The target is a PARP15-like protein mono-ADP-ribosyltransferase from Pteriomorphia, possibly a single domain of it: MTGSGFDMPSNWAAMDQNENIKIVTLQPADKEYQDVVEDFQTNMAGNYNSIVKMEKIQNRTLQQQYVAKKKSMDSTNTTGTKNERNLWHGTAMEAVDSINTYGFNRSYCGKNAVAYGNGVYFAANPTYSAQAQYARPDPNGNKRMYMCKVLVGEFTKGQGGMKVPPPKPGAAGGHILYDSVVDNPQSPCIFVIFHDTQAYPEYLIVFK

The starting design is a 70-residue minibinder: SRRRRRRIYLEKAAFYEMAAEDSEDYLERLRNGEGDPDADESYMRAIEADANSKAFKARELRRLAERLAQ

Predicted structure:
Amino acid sequence: MTGSGFDMPSNWAAMDQNENIKIVTLQPADKEYQDVVEDFQTNMAGNYNSIVKMEKIQNRTLQQQYVAKKKSMDSTNTTGTKNERNLWHGTAMEAVDSINTYGFNRSYCGKNAVAYGNGVYFAANPTYSAQAQYARPDPNGNKRMYMCKVLVGEFTKGQGGMKVPPPKPGAAGGHILYDSVVDNPQSPCIFVIFHDTQAYPEYLIVFK
Amino acid sequence: SRRRRRRIYLEKAAFYEMAAEDSEDYLERLRNGEGDPDADESYMRAIEADANSKAFKARELRRLAERLAQ
Repeated sequence: MTGSGFDMPSNWAAMDQNENIKIVTLQPADKEYQDVVEDFQTNMAGNYNSIVKMEKIQNRTLQQQYVAKKKSMDSTNTTGTKNERNLWHGTAMEAVDSINTYGFNRSYCGKNAVAYGNGVYFAANPTYSAQAQYARPDPNGNKRMYMCKVLVGEFTKGQGGMKVPPPKPGAAGGHILYDSVVDNPQSPCIFVIFHDTQAYPEYLIVFK
Repeated sequence: SRRRRRRIYLEKAAFYEMAAEDSEDYLERLRNGEGDPDADESYMRAIEADANSKAFKARELRRLAERLAQ
């Protein structure tokens, strides 16, 4: 038993010690379900018909990696920086198993969007993520979107062709990179990350 | 206030314009045989419909903002 991997979130359903991944179907009566729907509905009301199901992704390895990155970022970034945000990611049915198992890897770079860099895209407004380009409808018309914890940290304007964030200005001669890039730093709607450990796929919403 | 509501409309319009442009760019890539090789006509029609819907919403928001400026 070692460091950050020892403690599981208190809101997780029980997992056997040998169980790395558990997918928990949430029910409409669950408080956790209702909280996710409240966030989803803030901007999605009138833009979808129904929620088909909601799953909570409990992945021990991904969670440990995410928490370790969060601790590092909280320690390094300016005191008071809001490093973590809840953001949205639409995806195709075919990607769900890979995301649940391996998280958001570079294989998604350049597939759907490249305008702000060659990373993985997350939106503050779920109506962006719900577009068919990202949340591709399956043959039954069902769409899929994750609500994710994302380590956006300190960010700057993105540009097409970026494979890593640019260096921060400062006395260190530019060795320290920004943590993410965005569409508009003054009012960011789109965040792009470039490292697998910067996002955790917490909830999957299947809707139409 | 009218000024605050106007700014909100303009910000939302810009968001929808960005979303529409992103979808139009991706749709053009798919039509040129780039991007997702498994894209079929149904998928491309859905992307086009989303782009058209966002563009329409942006135009309506800009009209509302213009009325508040008068």

The site consists of the target's helical T127 and Y128 and nearby loops, notably Q131 to P137. The binder's first helix sets F15, M18 and D22 against target Y128, while its second sets Y43, I47 and D50 along target A132 and Q133. Every structure and binding outcome here is computed, not measured. Mutations are always in the binder, and each variant is built on the running best.

Q: Is binding lost with Y26M?

A: Yes, predicted binding declines sharply. On the first helix, Y26 hydrogen-bonds to the backbone of target K111 and rests against N112 and Q133. Methionine lacks the ring and hydroxyl, which may matter here, but the variant cannot be placed reliably.

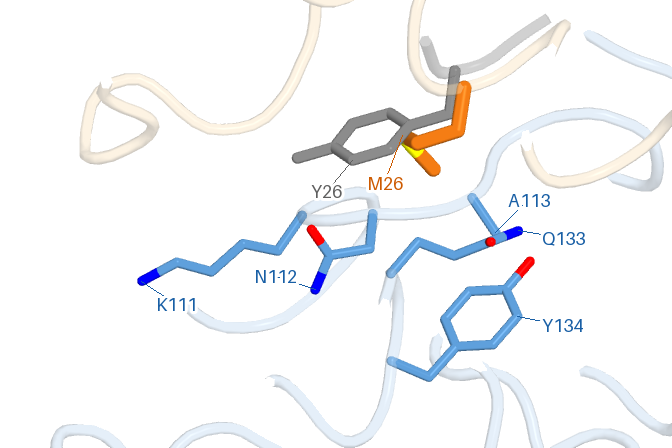
Y26M, with the old side chain gray, the new one orange, and target K111, N112 and Q133 among the residues in blue. In every panel, a dashed line is a polar contact in that particular model; the text goes by what most predictions agree on, which may be fewer bonds.

Q: Is Y43W an upgrade?

A: No, a predicted downgrade. Tyrosine hydrogen-bonds to the backbone of target Q133, whereas tryptophan only lies against A132, R136 and P137. Binder K54 gains a hydrogen bond to target Q131, but binder D40 loses its salt bridge to target R136, and D50 its bond to the target's A132 backbone.

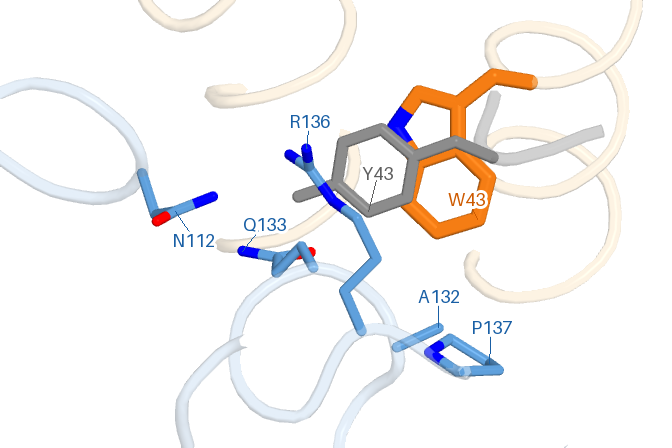
Y43W beside target A132, Q133, R136 and P137.

Q: May I ask whether D22S+K54F is bad news for binding?

A: No, the prediction is good news. Aspartate hydrogen-bonds to target Y128, and the smaller serine adds bonds to Q133 and Y134. On the second helix, phenylalanine covers target T127 and Q131, which lysine only grazes. Either change could be responsible, and both carry forward despite the loss of binder D40's salt bridge.

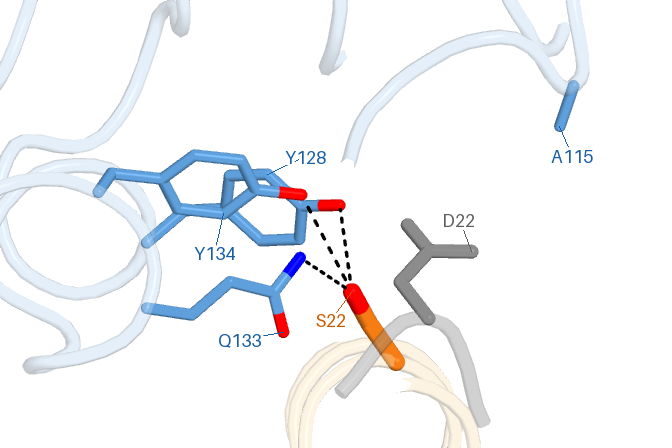
D22S beside target Y128, Q133 and Y134.

Q: Would M18K+A39T be preferred over the running best?

A: No, the running best is expected to bind far better. M18 leans on target Y128, and A39, in the binder's loop, hardly reaches target R136. A charge at 18 may be costly, but the variant has no dependable model and the two effects cannot be separated.

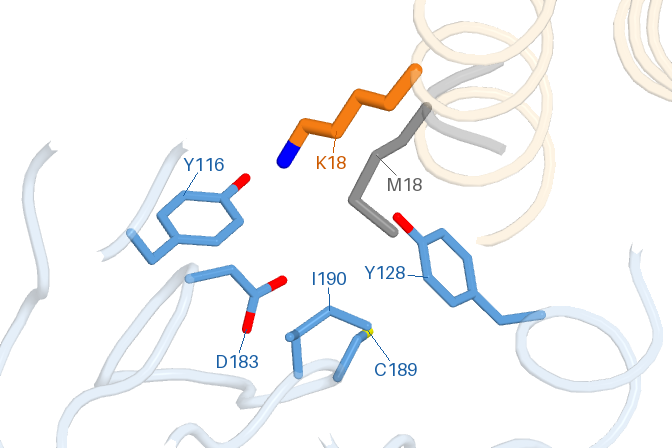
M18K, overlaid on the earlier design's pose, near target Y128, C189 and I190.

Q: Does F15R+R29T bind more tightly than the running best?

A: No, much less tightly, by prediction. F15 lies against target N125, Y128 and C189. Arginine keeps only C189 of these and hydrogen-bonds to target S187, while binder S22 loses its bond to target Y134. Position 29 makes little contact either way, so the missing ring is the likelier cause.

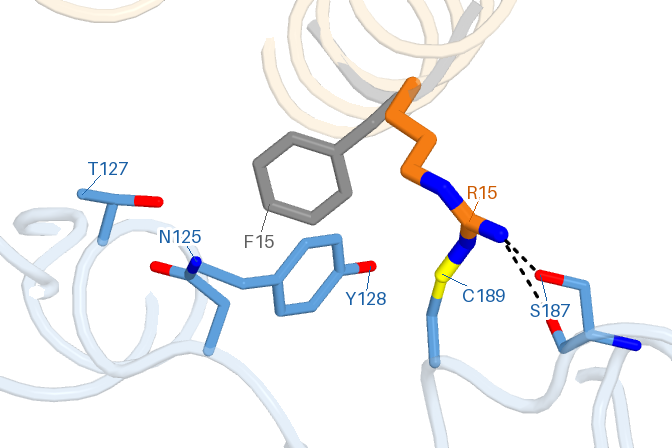
F15R beside target N125, Y128, S187 and C189.

Q: Can you help me see how A19K affects recognition of the target?

A: Predicted recognition suffers badly. A19 sits on the first helix directly against target Y128. No trustworthy arrangement emerges with lysine, whose long, charged side chain may be hard to bury there.

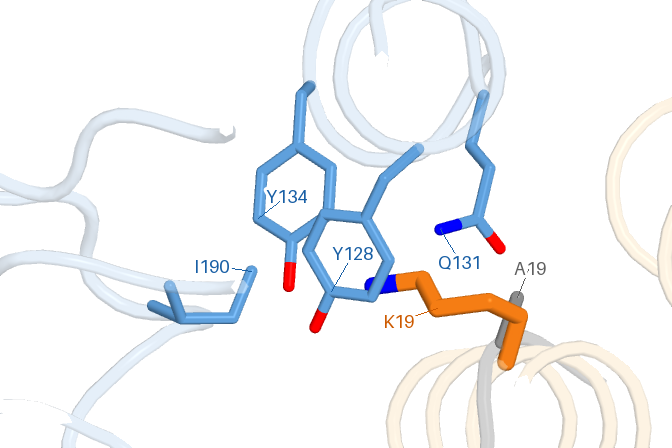
A19K, overlaid on the earlier design's pose, near target Y128, Q131 and Y134.

Q: Is binding lost with A19G+A46L?

A: Yes, computed binding falls steeply, and the binder's position becomes uncertain. Glycine removes the methyl group touching target Y128 and may loosen the helix. Leucine adds bulk on the second helix, where alanine just brushes target A132. Either could do the damage.

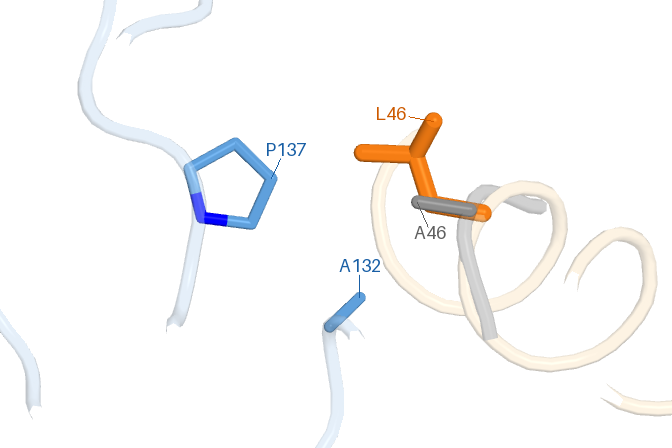
A46L, overlaid on the earlier design's pose, near target A132 and P137.

Q: Is F15M an upgrade?

A: No, a large predicted downgrade, without a reliable bound structure. Methionine is hydrophobic too, so the surface formed by target N125, Y128 and C189 seems to need phenylalanine's flat shape as well.

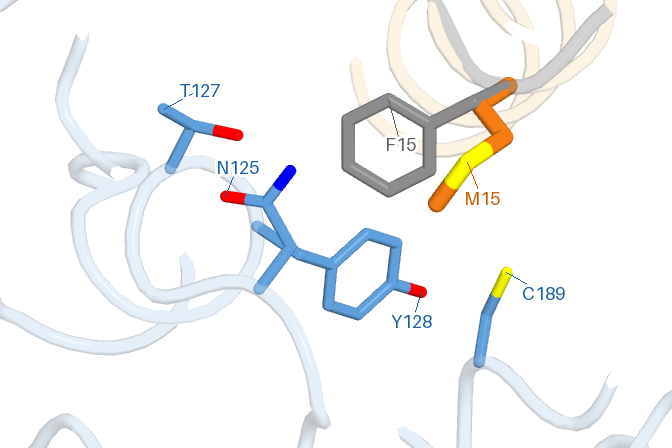
F15M, overlaid on the earlier design's pose, near target N125, Y128 and C189.

Q: Might M18N be bad news for binding?

A: Yes, it is predicted to be. The shorter, polar asparagine gives up methionine's contact with target Y128 and finds no lasting replacement. A new contact between binder D50 and target Q131 apparently does not compensate.

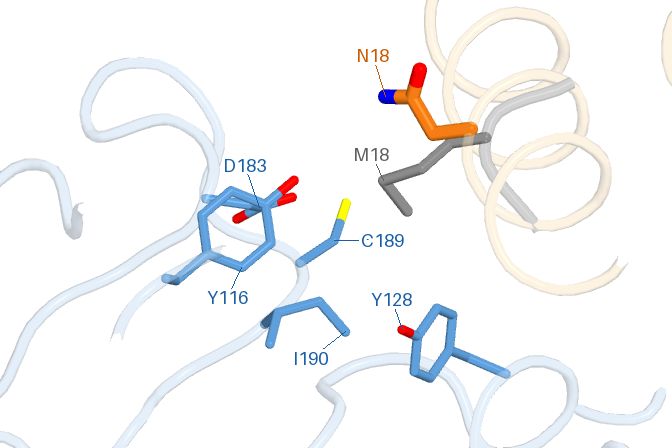
M18N near target Y128, C189 and I190.

Q: Would S23L be preferred for engaging the target?

A: No, the running best has far better predicted binding. S23, on the first helix, hydrogen-bonds to target Q131. Leucine cannot make that bond and may crowd the site, though no convincing model is available to show it.

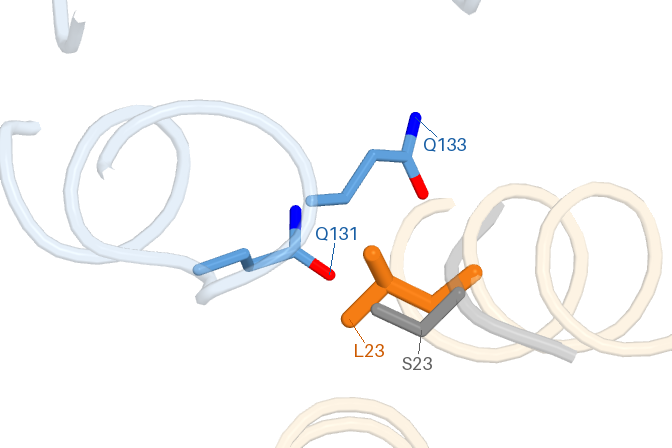
S23L, overlaid on the earlier design's pose, near target Q131 and Q133.

Q: Does Y26M+Y43W bind more tightly than the running best?

A: Yes, more tightly in the prediction, and both mutations are kept. M26 retains tyrosine's contact with target Q133 but not N112. W43 keeps a hydrogen bond to the target's A132 backbone and trades the one to Q133 for packing. Binder F15, M18 and S22 also gain contacts, with target T127, C189 and Q133 respectively.

Each mutation alone hurts the starting design, so they may depend on each other or on the binder's new S22 and F54. Y26 already lacks its bond to target K111 in this background, which may make it cheaper to replace.

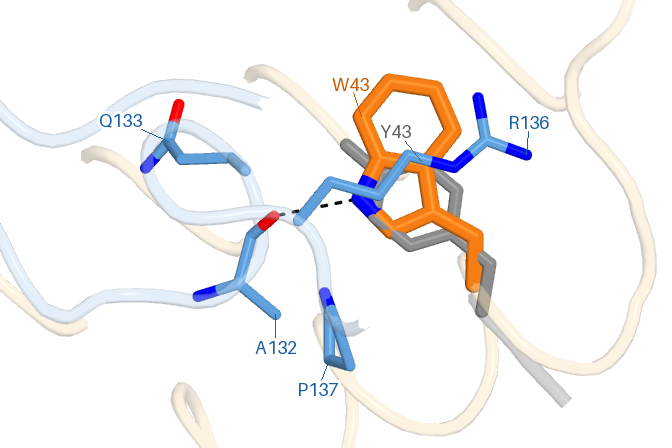
Y43W beside target A132, Q133, R136 and P137.

Q: I wonder, what does I47V do to recognition?

A: Modelled recognition suffers greatly. Valine is only one carbon smaller and still touches target A132 and Q133. Binder D40's salt bridge to target R136, present again in the running best, disappears, but the contacts do not fully explain so large a drop.

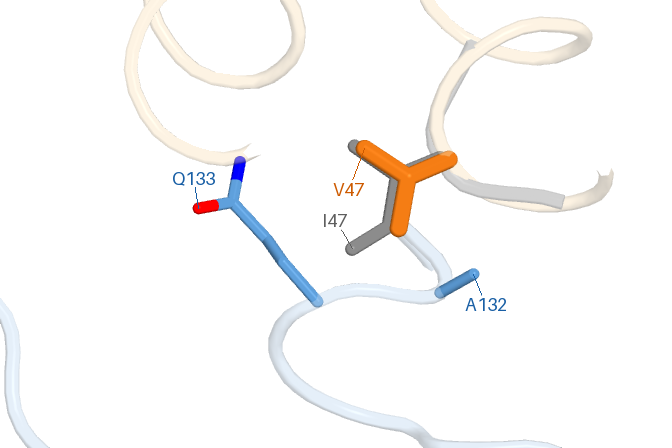
I47V beside target A132 and Q133.

Q: Is binding lost with F15S?

A: Yes, binding is expected to decline severely, and the variant finds no clear placement. A small, polar serine probably cannot replace a ring spanning target N125, T127 and Y128.

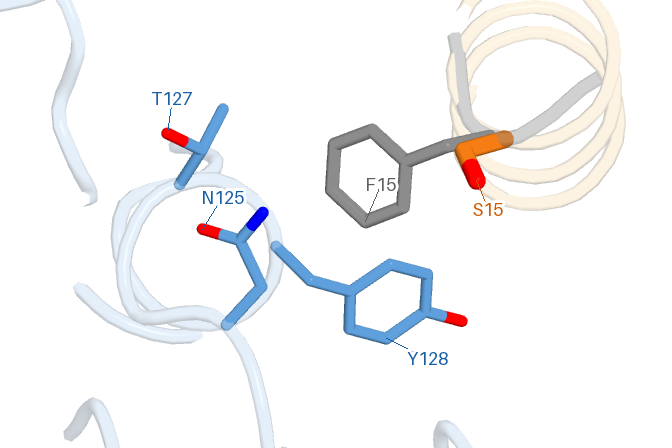
F15S, overlaid on the earlier design's pose, near target N125, T127 and Y128.

Q: Is G35A an upgrade?

A: Yes, a predicted upgrade, and it joins the running best. Neither residue at this loop position touches the target consistently, so contacts do not explain the gain. Alanine may simply make the loop less flexible.

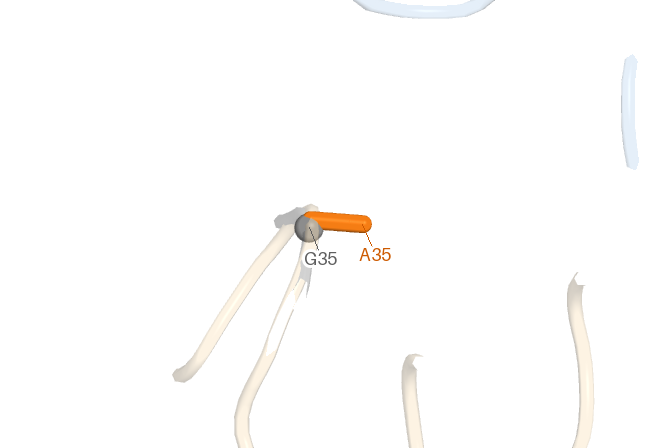
G35A, with no target residue close enough to be drawn.

Q: May I ask whether A19I is bad news for binding?

A: No, the computed news is good, and I19 is retained. Alanine touches only target Y128, while isoleucine also reaches T127 and Q131, and binder F54 now meets target N47. Filling this space with a nonpolar group seems to outweigh the losses: hydrogen bonds from binder S22 and S23 to target Y134 and Q133 respectively, and W43's packing against target A132.

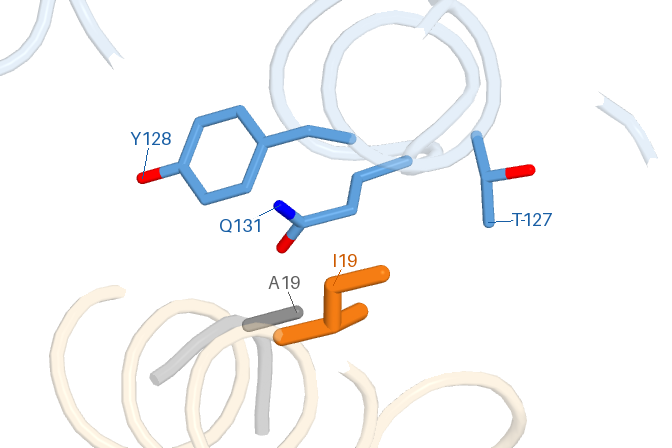
A19I beside target T127, Y128 and Q131.

Q: Would F15L+I19F be preferred over the running best?

A: No, the running best is predicted to bind better. F19 meets the same target residues as isoleucine, but L15 leaves target T127 and Y128 and only skims N125. Binder M18 loses its contact with target Y128, and S22 loses hydrogen bonds to target Y128 and, from its own backbone, Q133. Neither mutation can be blamed alone.

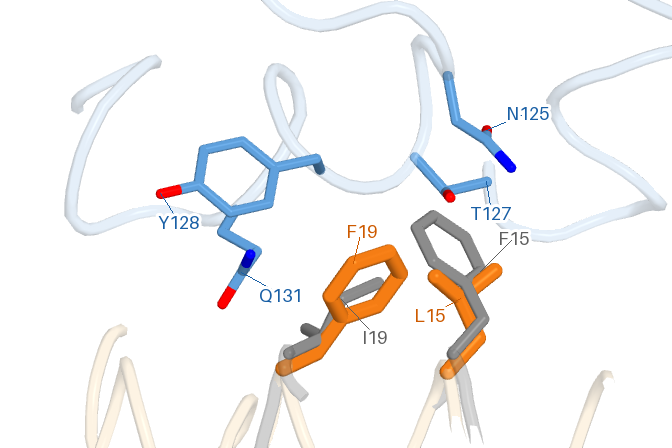
F15L+I19F beside target N125, T127, Y128 and Q131.

Q: Does F15W+W43D bind more tightly than the running best?

A: No, modelled binding is far weaker. W15 stays on phenylalanine's patch and hydrogen-bonds to target T127, but D43 abandons target A132 and Q133, touching only R136. Binder M18 and S22 shift partners, and D40 loses its salt bridge. Removing the ring at 43 is a plausible cause, though the larger ring at 15 may contribute.

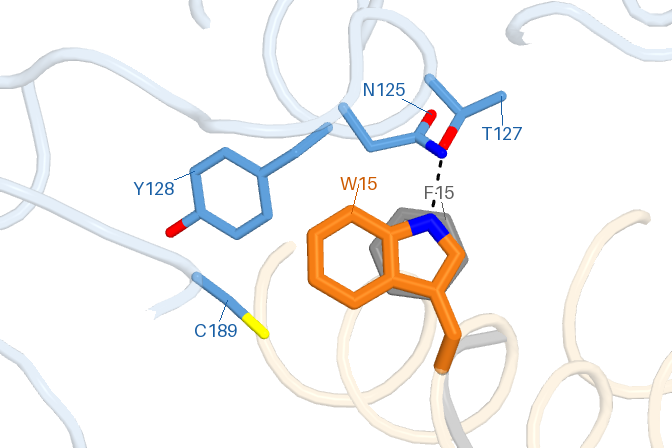
F15W beside target N125, T127, Y128 and C189.

The overall best, predicted to bind far better than the start, carries A19I+D22S+Y26M+G35A+Y43W+K54F: SRRRRRRIYLEKAAFYEMIAESSEDMLERLRNGEADPDADESWMRAIEADANSFAFKARELRRLAERLAQ

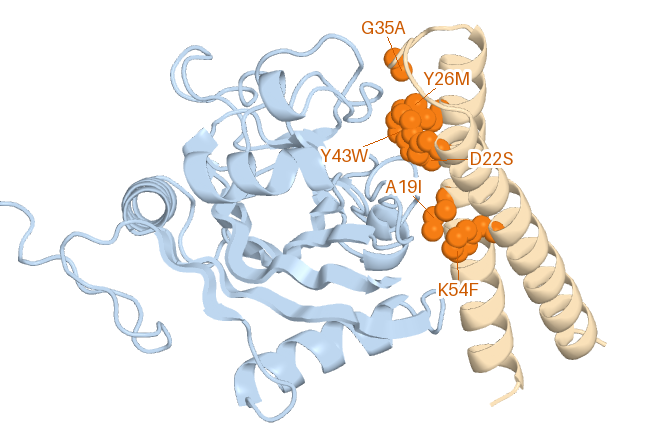
The final complex, with the target pale blue, the binder pale orange and the side chains that differ from the start as orange spheres.

The predictions favor nonpolar cover around target T127 and Y128, supplied by binder F15, M18, I19 and F54. Beside it, they favor small hydrogen-bonding residues, with binder S22 meeting target Y128 and Q133, and binder S23 meeting target Q131. Along target A132, Q133 and R136, they favor packing from binder M26, W43 and I47, supported by D50's hydrogen bond and D40's salt bridge. Away from the interface, alanine is preferred to glycine at binder position 35. The evidence for S22 with F54, and for M26 with W43, comes only in pairs.

They disfavor giving up the binder's phenylalanine at 15, a polar residue at 18, lysine at 19, leucine at 23 and a shorter side chain at 47. These preferences can depend on background, since mutations that hurt separately may help in combination.